User: A tryptophan on one helix of my target, a glutathione-specific gamma-glutamylcyclotransferase from Pseudomonadota, lies against both helices of an 84-residue minibinder.

Target: MALLPRGQFWVFGYGSLMWSPCFSYREKRLARAHGYHRALCILSTRYRGTHKKPGLVMGLCAGGSCWGMAFRIGERDVRKALARLWYREMPRRVYQPRLVPIRLRGGRRLRALAFVADPSHSSYVHELDLHGRARLVAQGIGVRGPNVDYIRNTLDHMHEVGVRDPHLERVLDAALSLQQKERSSSAAAPLAGARAASRSSV

Starting binder: SDDLSEDEKRQKRIAELFKLMMPFSWKMRRKIKGDDDDDEDMSDEDEEKLRKILMKKFDKYMKGFDASDMKSIDKAMAAVKADL

Predicted structure:
Amino acid sequence: MALLPRGQFWVFGYGSLMWSPCFSYREKRLARAHGYHRALCILSTRYRGTHKKPGLVMGLCAGGSCWGMAFRIGERDVRKALARLWYREMPRRVYQPRLVPIRLRGGRRLRALAFVADPSHSSYVHELDLHGRARLVAQGIGVRGPNVDYIRNTLDHMHEVGVRDPHLERVLDAALSLQQKERSSSAAAPLAGARAASRSSV
Amino acid sequence: SDDLSEDEKRQKRIAELFKLMMPFSWKMRRKIKGDDDDDEDMSDEDEEKLRKILMKKFDKYMKGFDASDMKSIDKAMAAVKADL
């Protein structure tokens, strides 16, 4: 007779934890968080933008719902999982650990640890519409690269694990359109390639 | 709805413990960087210094922690509260 597991702990990932969990888990399930939704609600001033041209990164915000991934952590792995989550997430004051209600695919209801955006933090942004978010995403370039690359990579990985976010897709599409319009305006005059070689000065 | 399993009771207490540790993280960040509220405005060296301090405290609070043992969880909570 196998021993029954003692102590179970659930973690809900709405971003990179969905495809790159930093912990061992016994099970992962598609799940819907209730009372919270995923949004580009956190200013990025170094990694995906600058102070003068900030970008946006994801957080979990009060209201609504969103699909993500729930991970069940075995009892013997909980301390280590908490250590890895503490190391990864807790230097950032904008995220707060909370138990959030989730519904697993198949209907089972439970609560899971998630990192919820703190609306009192100065980096929290909730009063932008689609165009405003797209503008920040389009402009943001930080030490980890362009903000649009962060969003594109996030959407690609979410798709691979079976999670879709139509709002995030629309923000990316609008941001890419803004960038394309900017490049077209800058390149309005054709380059005369052959004359550049004949006029190169040393 | 009010009938939490023993696993759910421990999960709730563990989440409370993790949340209780958050003010310490904020205090240590302030000591290294000051009252700047920009989470991304840290050098890689300062961020690593912060992470090392936070992990030492984590190990202190979580000594003897066992997710299946409510008494061990309560002991960790008491250690955090004594440091706050």

Expert: That is the target's Trp86. Every structure and binding effect here is computed, not measured. Each mutant alters the reference, the best binder so far.

User: What is your best estimate: does F18R/M21R/F58H strengthen, weaken or preserve binding?

Expert: Weakens it greatly, by this estimate. Binder Phe18, Met21 and Phe58 all touch target Trp86 in the reference, and Phe18 also reaches Leu82, Leu85, Pro97, Leu113 and Phe115. Charged and polar groups probably suit this greasy patch poorly, though the mutant's placement is too uncertain to assign contacts.

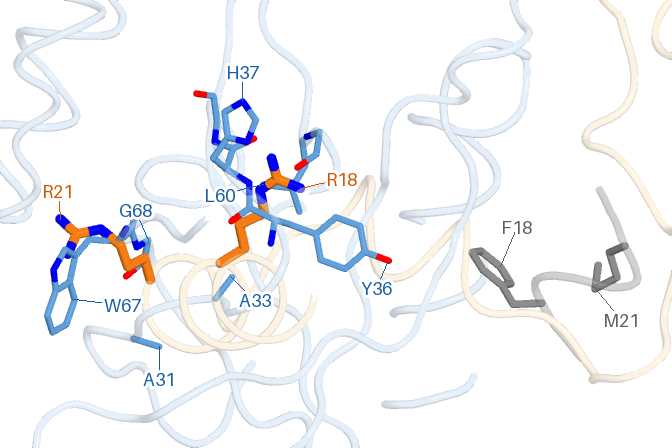
F18R/M21R overlaid on the reference pose near target Tyr36, His37 and Trp67, with old side chains gray, new ones orange and target residues blue. The close-ups each come from a single predicted structure, whose polar contacts are dashed; the text counts only contacts that most of the models share.

User: Does F18Y/M21K/F58V gain or lose affinity?

Expert: It loses much of its predicted affinity, again with no reliable pose. Adding a hydroxyl and a charge while removing a ring plausibly spoils the same hydrophobic cluster.

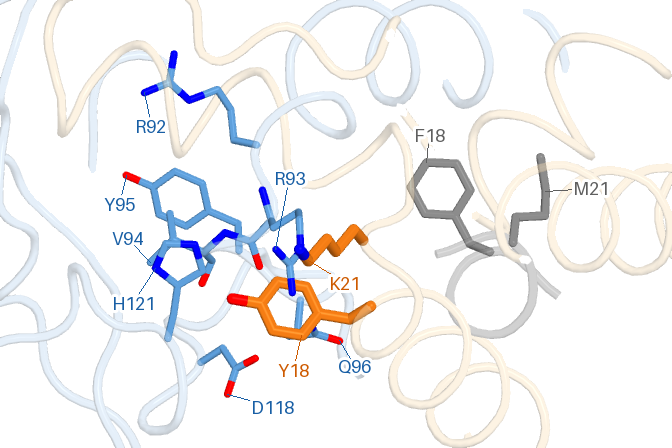
F18Y/M21K overlaid on the reference pose near target Arg93, Tyr95 and Gln96.

User: If the reference acquires K12V/D37L, which way does binding move?

Expert: Probably nowhere; the prediction stays flat. Valine replaces lysine against target Leu99. The binder's loop loses Asp37's salt bridge to target Arg93 and hydrogen bond to Ser122, which therefore seem dispensable.

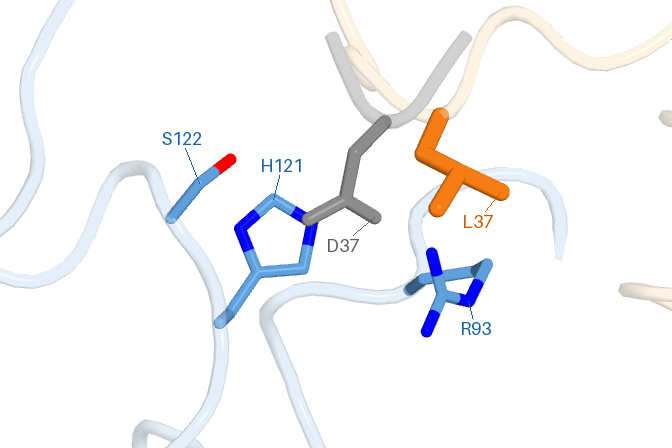
D37L with target Arg93, His121 and Ser122.

User: Is binding better after D39Y/R51W/L54W, or not?

Expert: Not better; it is predicted to be about unchanged. Tyrosine trades hydrogen bonds with the backbone of target Arg93 and Val94 for one with Leu43. The tryptophans retain target Tyr87 and Trp86 but lose Pro91, so the extra bulk brings no apparent benefit.

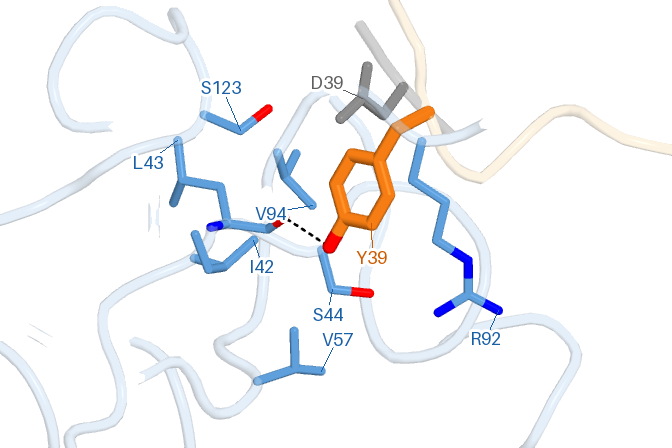
D39Y with target Ile42, Leu43, Arg92 and Val94.

User: Does the binder attach better after D37E/D59A?

Expert: No, about as before in the model. Salt bridges to target Arg93 and Arg79 both disappear, suggesting that neither contributes much.

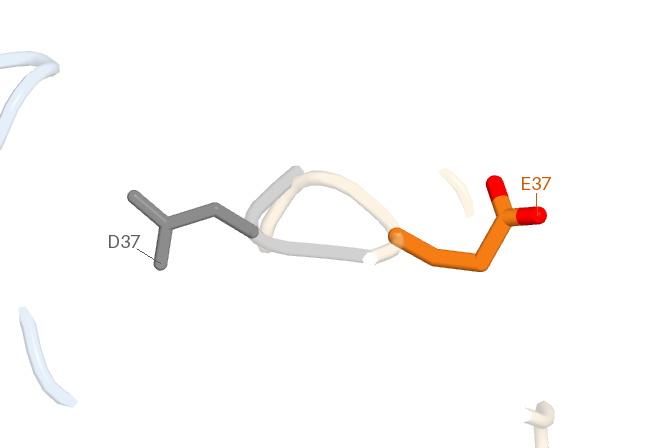
D37E with the old binder overlaid on the new pose and no target residue close enough to draw.

User: Does E40Q/E48R strengthen, weaken or preserve binding?

Expert: Preserves it, by this estimate. Binder Glu40 hydrogen-bonds to target Ser44 and the backbone from Thr45 to Tyr47. Glutamine bonds to Leu43, Thr45 and Ser123 instead, so a neutral polar group seems adequate. Binder position 48 only grazed the target and now makes no lasting contact.

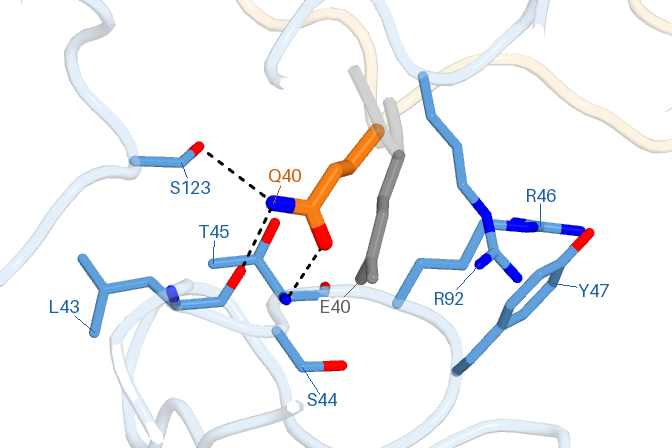
E40Q with target Leu43, Ser44, Thr45 and Ser123.

User: Does D59S/A67E gain or lose affinity?

Expert: It loses predicted affinity. Serine gives up the salt bridge to target Arg79, but so did alanine without evident cost. Suspicion falls on binder Glu67, which keeps alanine's contact with target Val78 but brings a negative charge beside Glu75.

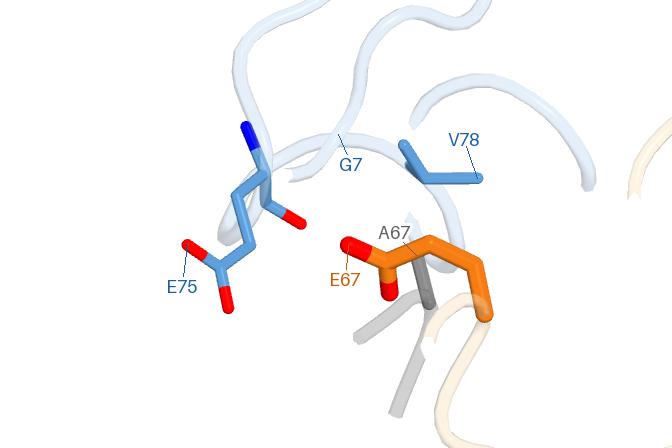
A67E with target Gly7, Glu75 and Val78.

User: Which way would S25D/L54V move binding?

Expert: Downward, most likely. Binder Ser25's hydrogen bond to the backbone carbonyl of target Met90 is lost, as expected when a carboxylate replaces a hydroxyl donor. Valine keeps target Trp86 but loses Pro91. Either mutation could be responsible.

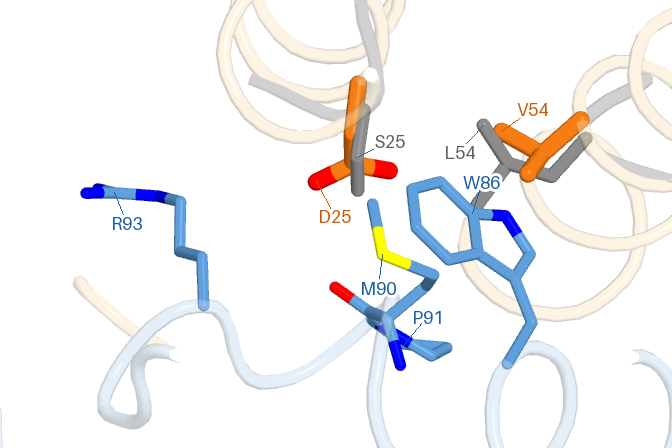
S25D/L54V with target Trp86, Met90, Pro91 and Arg93.

User: Is binding better after Q11E/L54V?

Expert: Not better; the prediction is about level. Glutamate still touches target Phe9 but drops Leu99 and the backbone hydrogen bonds to Trp10 and Arg111. Valine rests on target Trp86 and Met90. Its tolerance here points to S25D as the previous mutant's likelier problem.

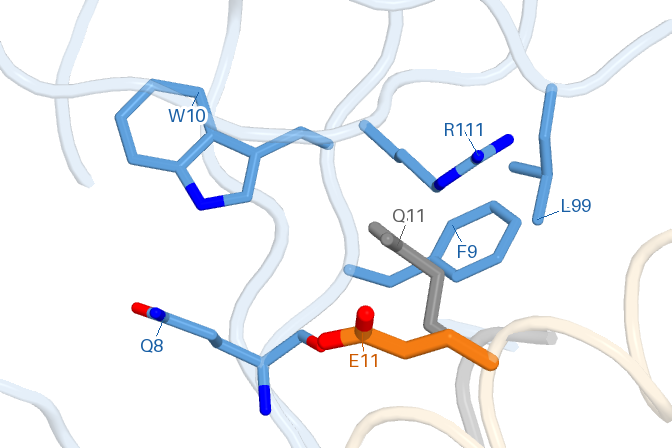
Q11E with target Phe9, Trp10, Leu99 and Arg111.

User: Does the binder attach better after R10K/M21R/L54W?

Expert: No, it is predicted to attach far less well. Binder position 10 loses only a glancing contact, and Trp54 was tolerated earlier. Binder Arg21 keeps target Trp86 and adds hydrogen bonds to the backbone of Glu89, Arg92 and Tyr95, yet these may not repay tucking a charge into the interface. Every mutant with a positive residue there has fared badly, though always alongside other mutations.

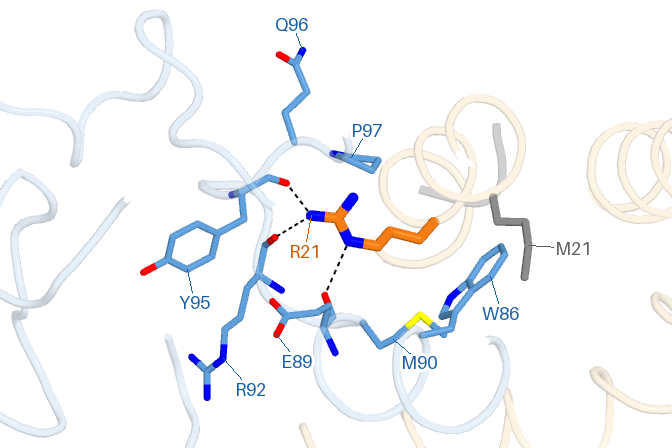
M21R with target Trp86, Glu89, Arg92 and Tyr95, the old binder overlaid on the new pose.

User: Does D7E/E47S strengthen, weaken or preserve binding?

Expert: Preserves it, by this estimate. The longer acid shifts its hydrogen bond from target Gly7 to Gln8 and approaches the like-charged Glu75. Serine drops the hydrogen bond to target Tyr47. Both spots seem forgiving.

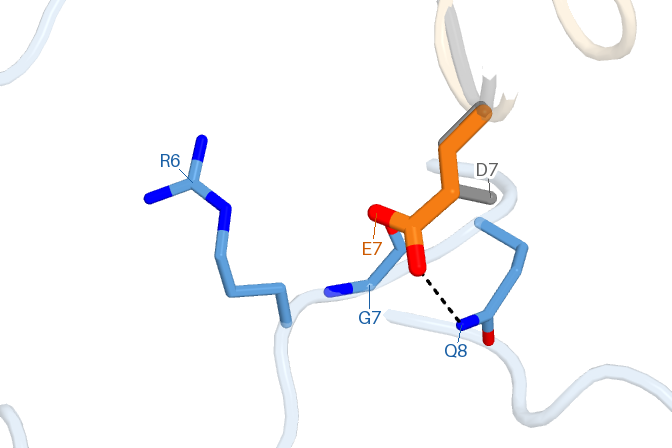
D7E with target Arg6, Gly7 and Gln8.

User: Does E47R/M55E gain or lose affinity?

Expert: It gains predicted affinity and becomes the reference. Arginine leaves target Tyr47 to hydrogen-bond with Arg88's backbone and lie against Met90. Glutamate keeps only Tyr87 of methionine's target partners, while binder Ile14 gains target Val78 and binder Phe24 gains Trp86. Arginine's reach or the adjusted packing may help, but the two mutations cannot be separated.

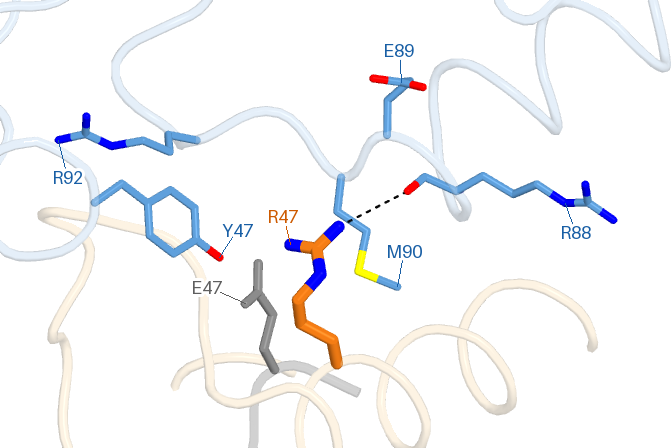
E47R with target Tyr47, Arg88 and Met90.

User: If this reference acquires S25A/L54A, where does binding go?

Expert: Downward, most likely. Both alanines keep the old contacts, with target Trp86 and, for Ala54, Tyr87, and both add Met90. Binder Arg47 and Arg51 lose touch with that methionine, but the contacts offer no clear explanation.

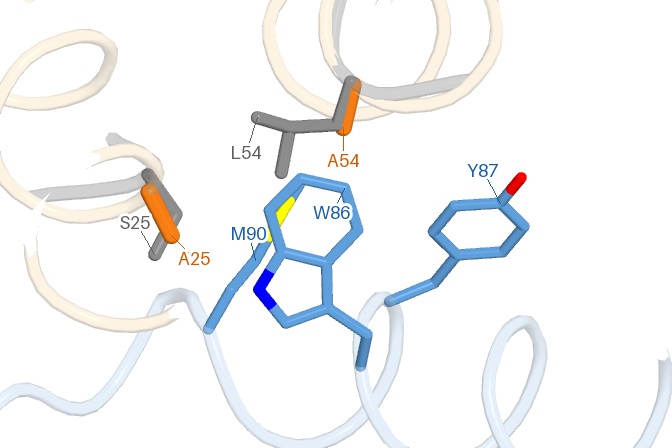
S25A/L54A with target Trp86, Tyr87 and Met90.

User: Is binding better after K12L/S25A/K33M?

Expert: No, it is predicted to be worse. Leucine sits closer against target Leu99, binder position 33 stays clear of the target, and alanine still touches Trp86. The two binder arginines again leave target Met90. S25A is common to both declines, hinting that serine's hydroxyl matters.

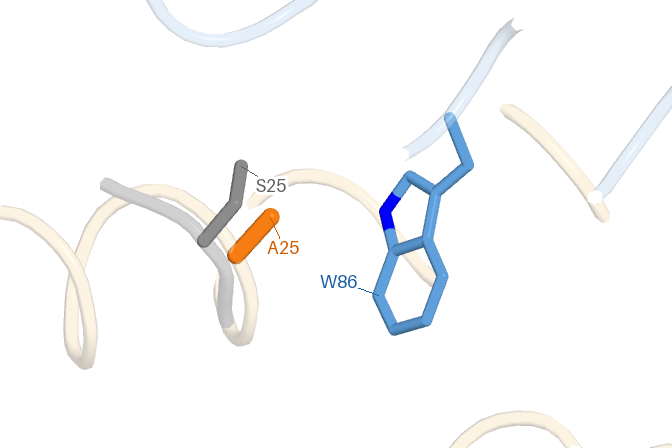
S25A with target Trp86.

User: Does the binder attach better after P23K/D38N/L54A?

Expert: Yes, it attaches better in the model, and all three mutations join the reference. Asparagine trades contacts with target Arg92, Arg93 and His121 for a hydrogen bond to Thr45. Ala54 touches target Trp86, Tyr87 and Met90, now with binder Ser25 intact. Lys23 does not contact the target, but replacing proline may steady the first helix, where binder Met21 and Met22 gain contacts with target Trp86. No mutation can be credited alone.

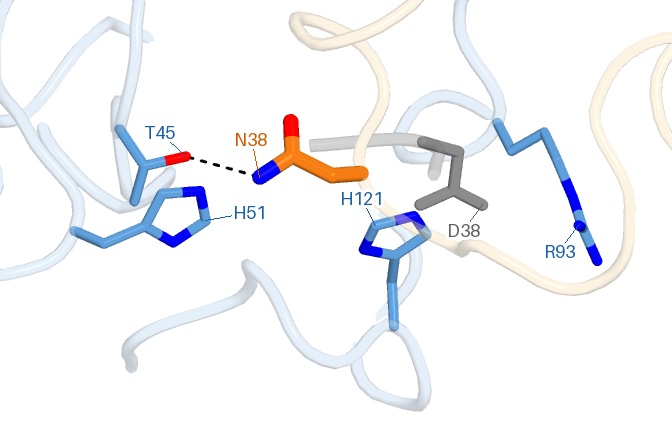
D38N with target Thr45, His51, Arg93 and His121.

User: Does D36N/L50I strengthen, weaken or preserve binding?

Expert: Preserves it, by this estimate, so the reference stands. Neither residue at binder position 36 holds the target, and isoleucine meets target Met90 as leucine does.

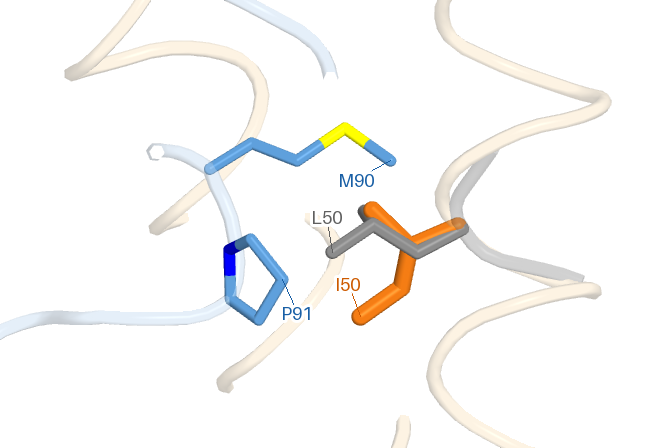
L50I with target Met90 and Pro91.

User: Which design is best overall, and what does this target want?

Expert: The best carries P23K/D38N/E47R/L54A/M55E. It is predicted to bind far better than the starting design, with a confidently modelled interface.

Final binder: SDDLSEDEKRQKRIAELFKLMMKFSWKMRRKIKGDDDNDEDMSDEDREKLRKIAEKKFDKYMKGFDASDMKSIDKAMAAVKADL

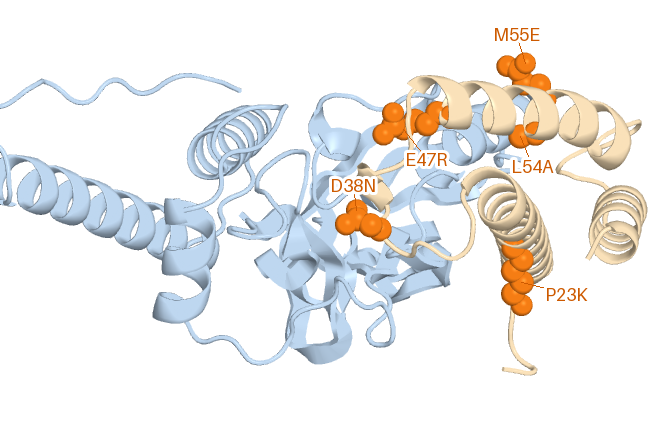
The final complex, with the target pale blue, the binder pale orange and side chains differing from the start as orange spheres.

The predictions favor hydrophobic side chains around target Trp86 and Leu82: binder Phe18, Met21 and Phe58, supported by Ile14 and Met22. They also favor serine at binder position 25, which hydrogen-bonds to target Trp86 in the final model. Arg47 with Glu55 is favored as a pair, as is Ala54 together with Lys23 and Asn38. Binder position 54 accepts several hydrophobic sizes, depending on the accompanying mutations, and the salt bridges from positions 37 and 59 appear optional.

The models argue against charged or polar groups in the binder's hydrophobic cluster, especially a positive charge at position 21, against replacing Ser25, and against an acid at position 67 beside target Glu75. Each of these preferences is inferred from mutations made in combination.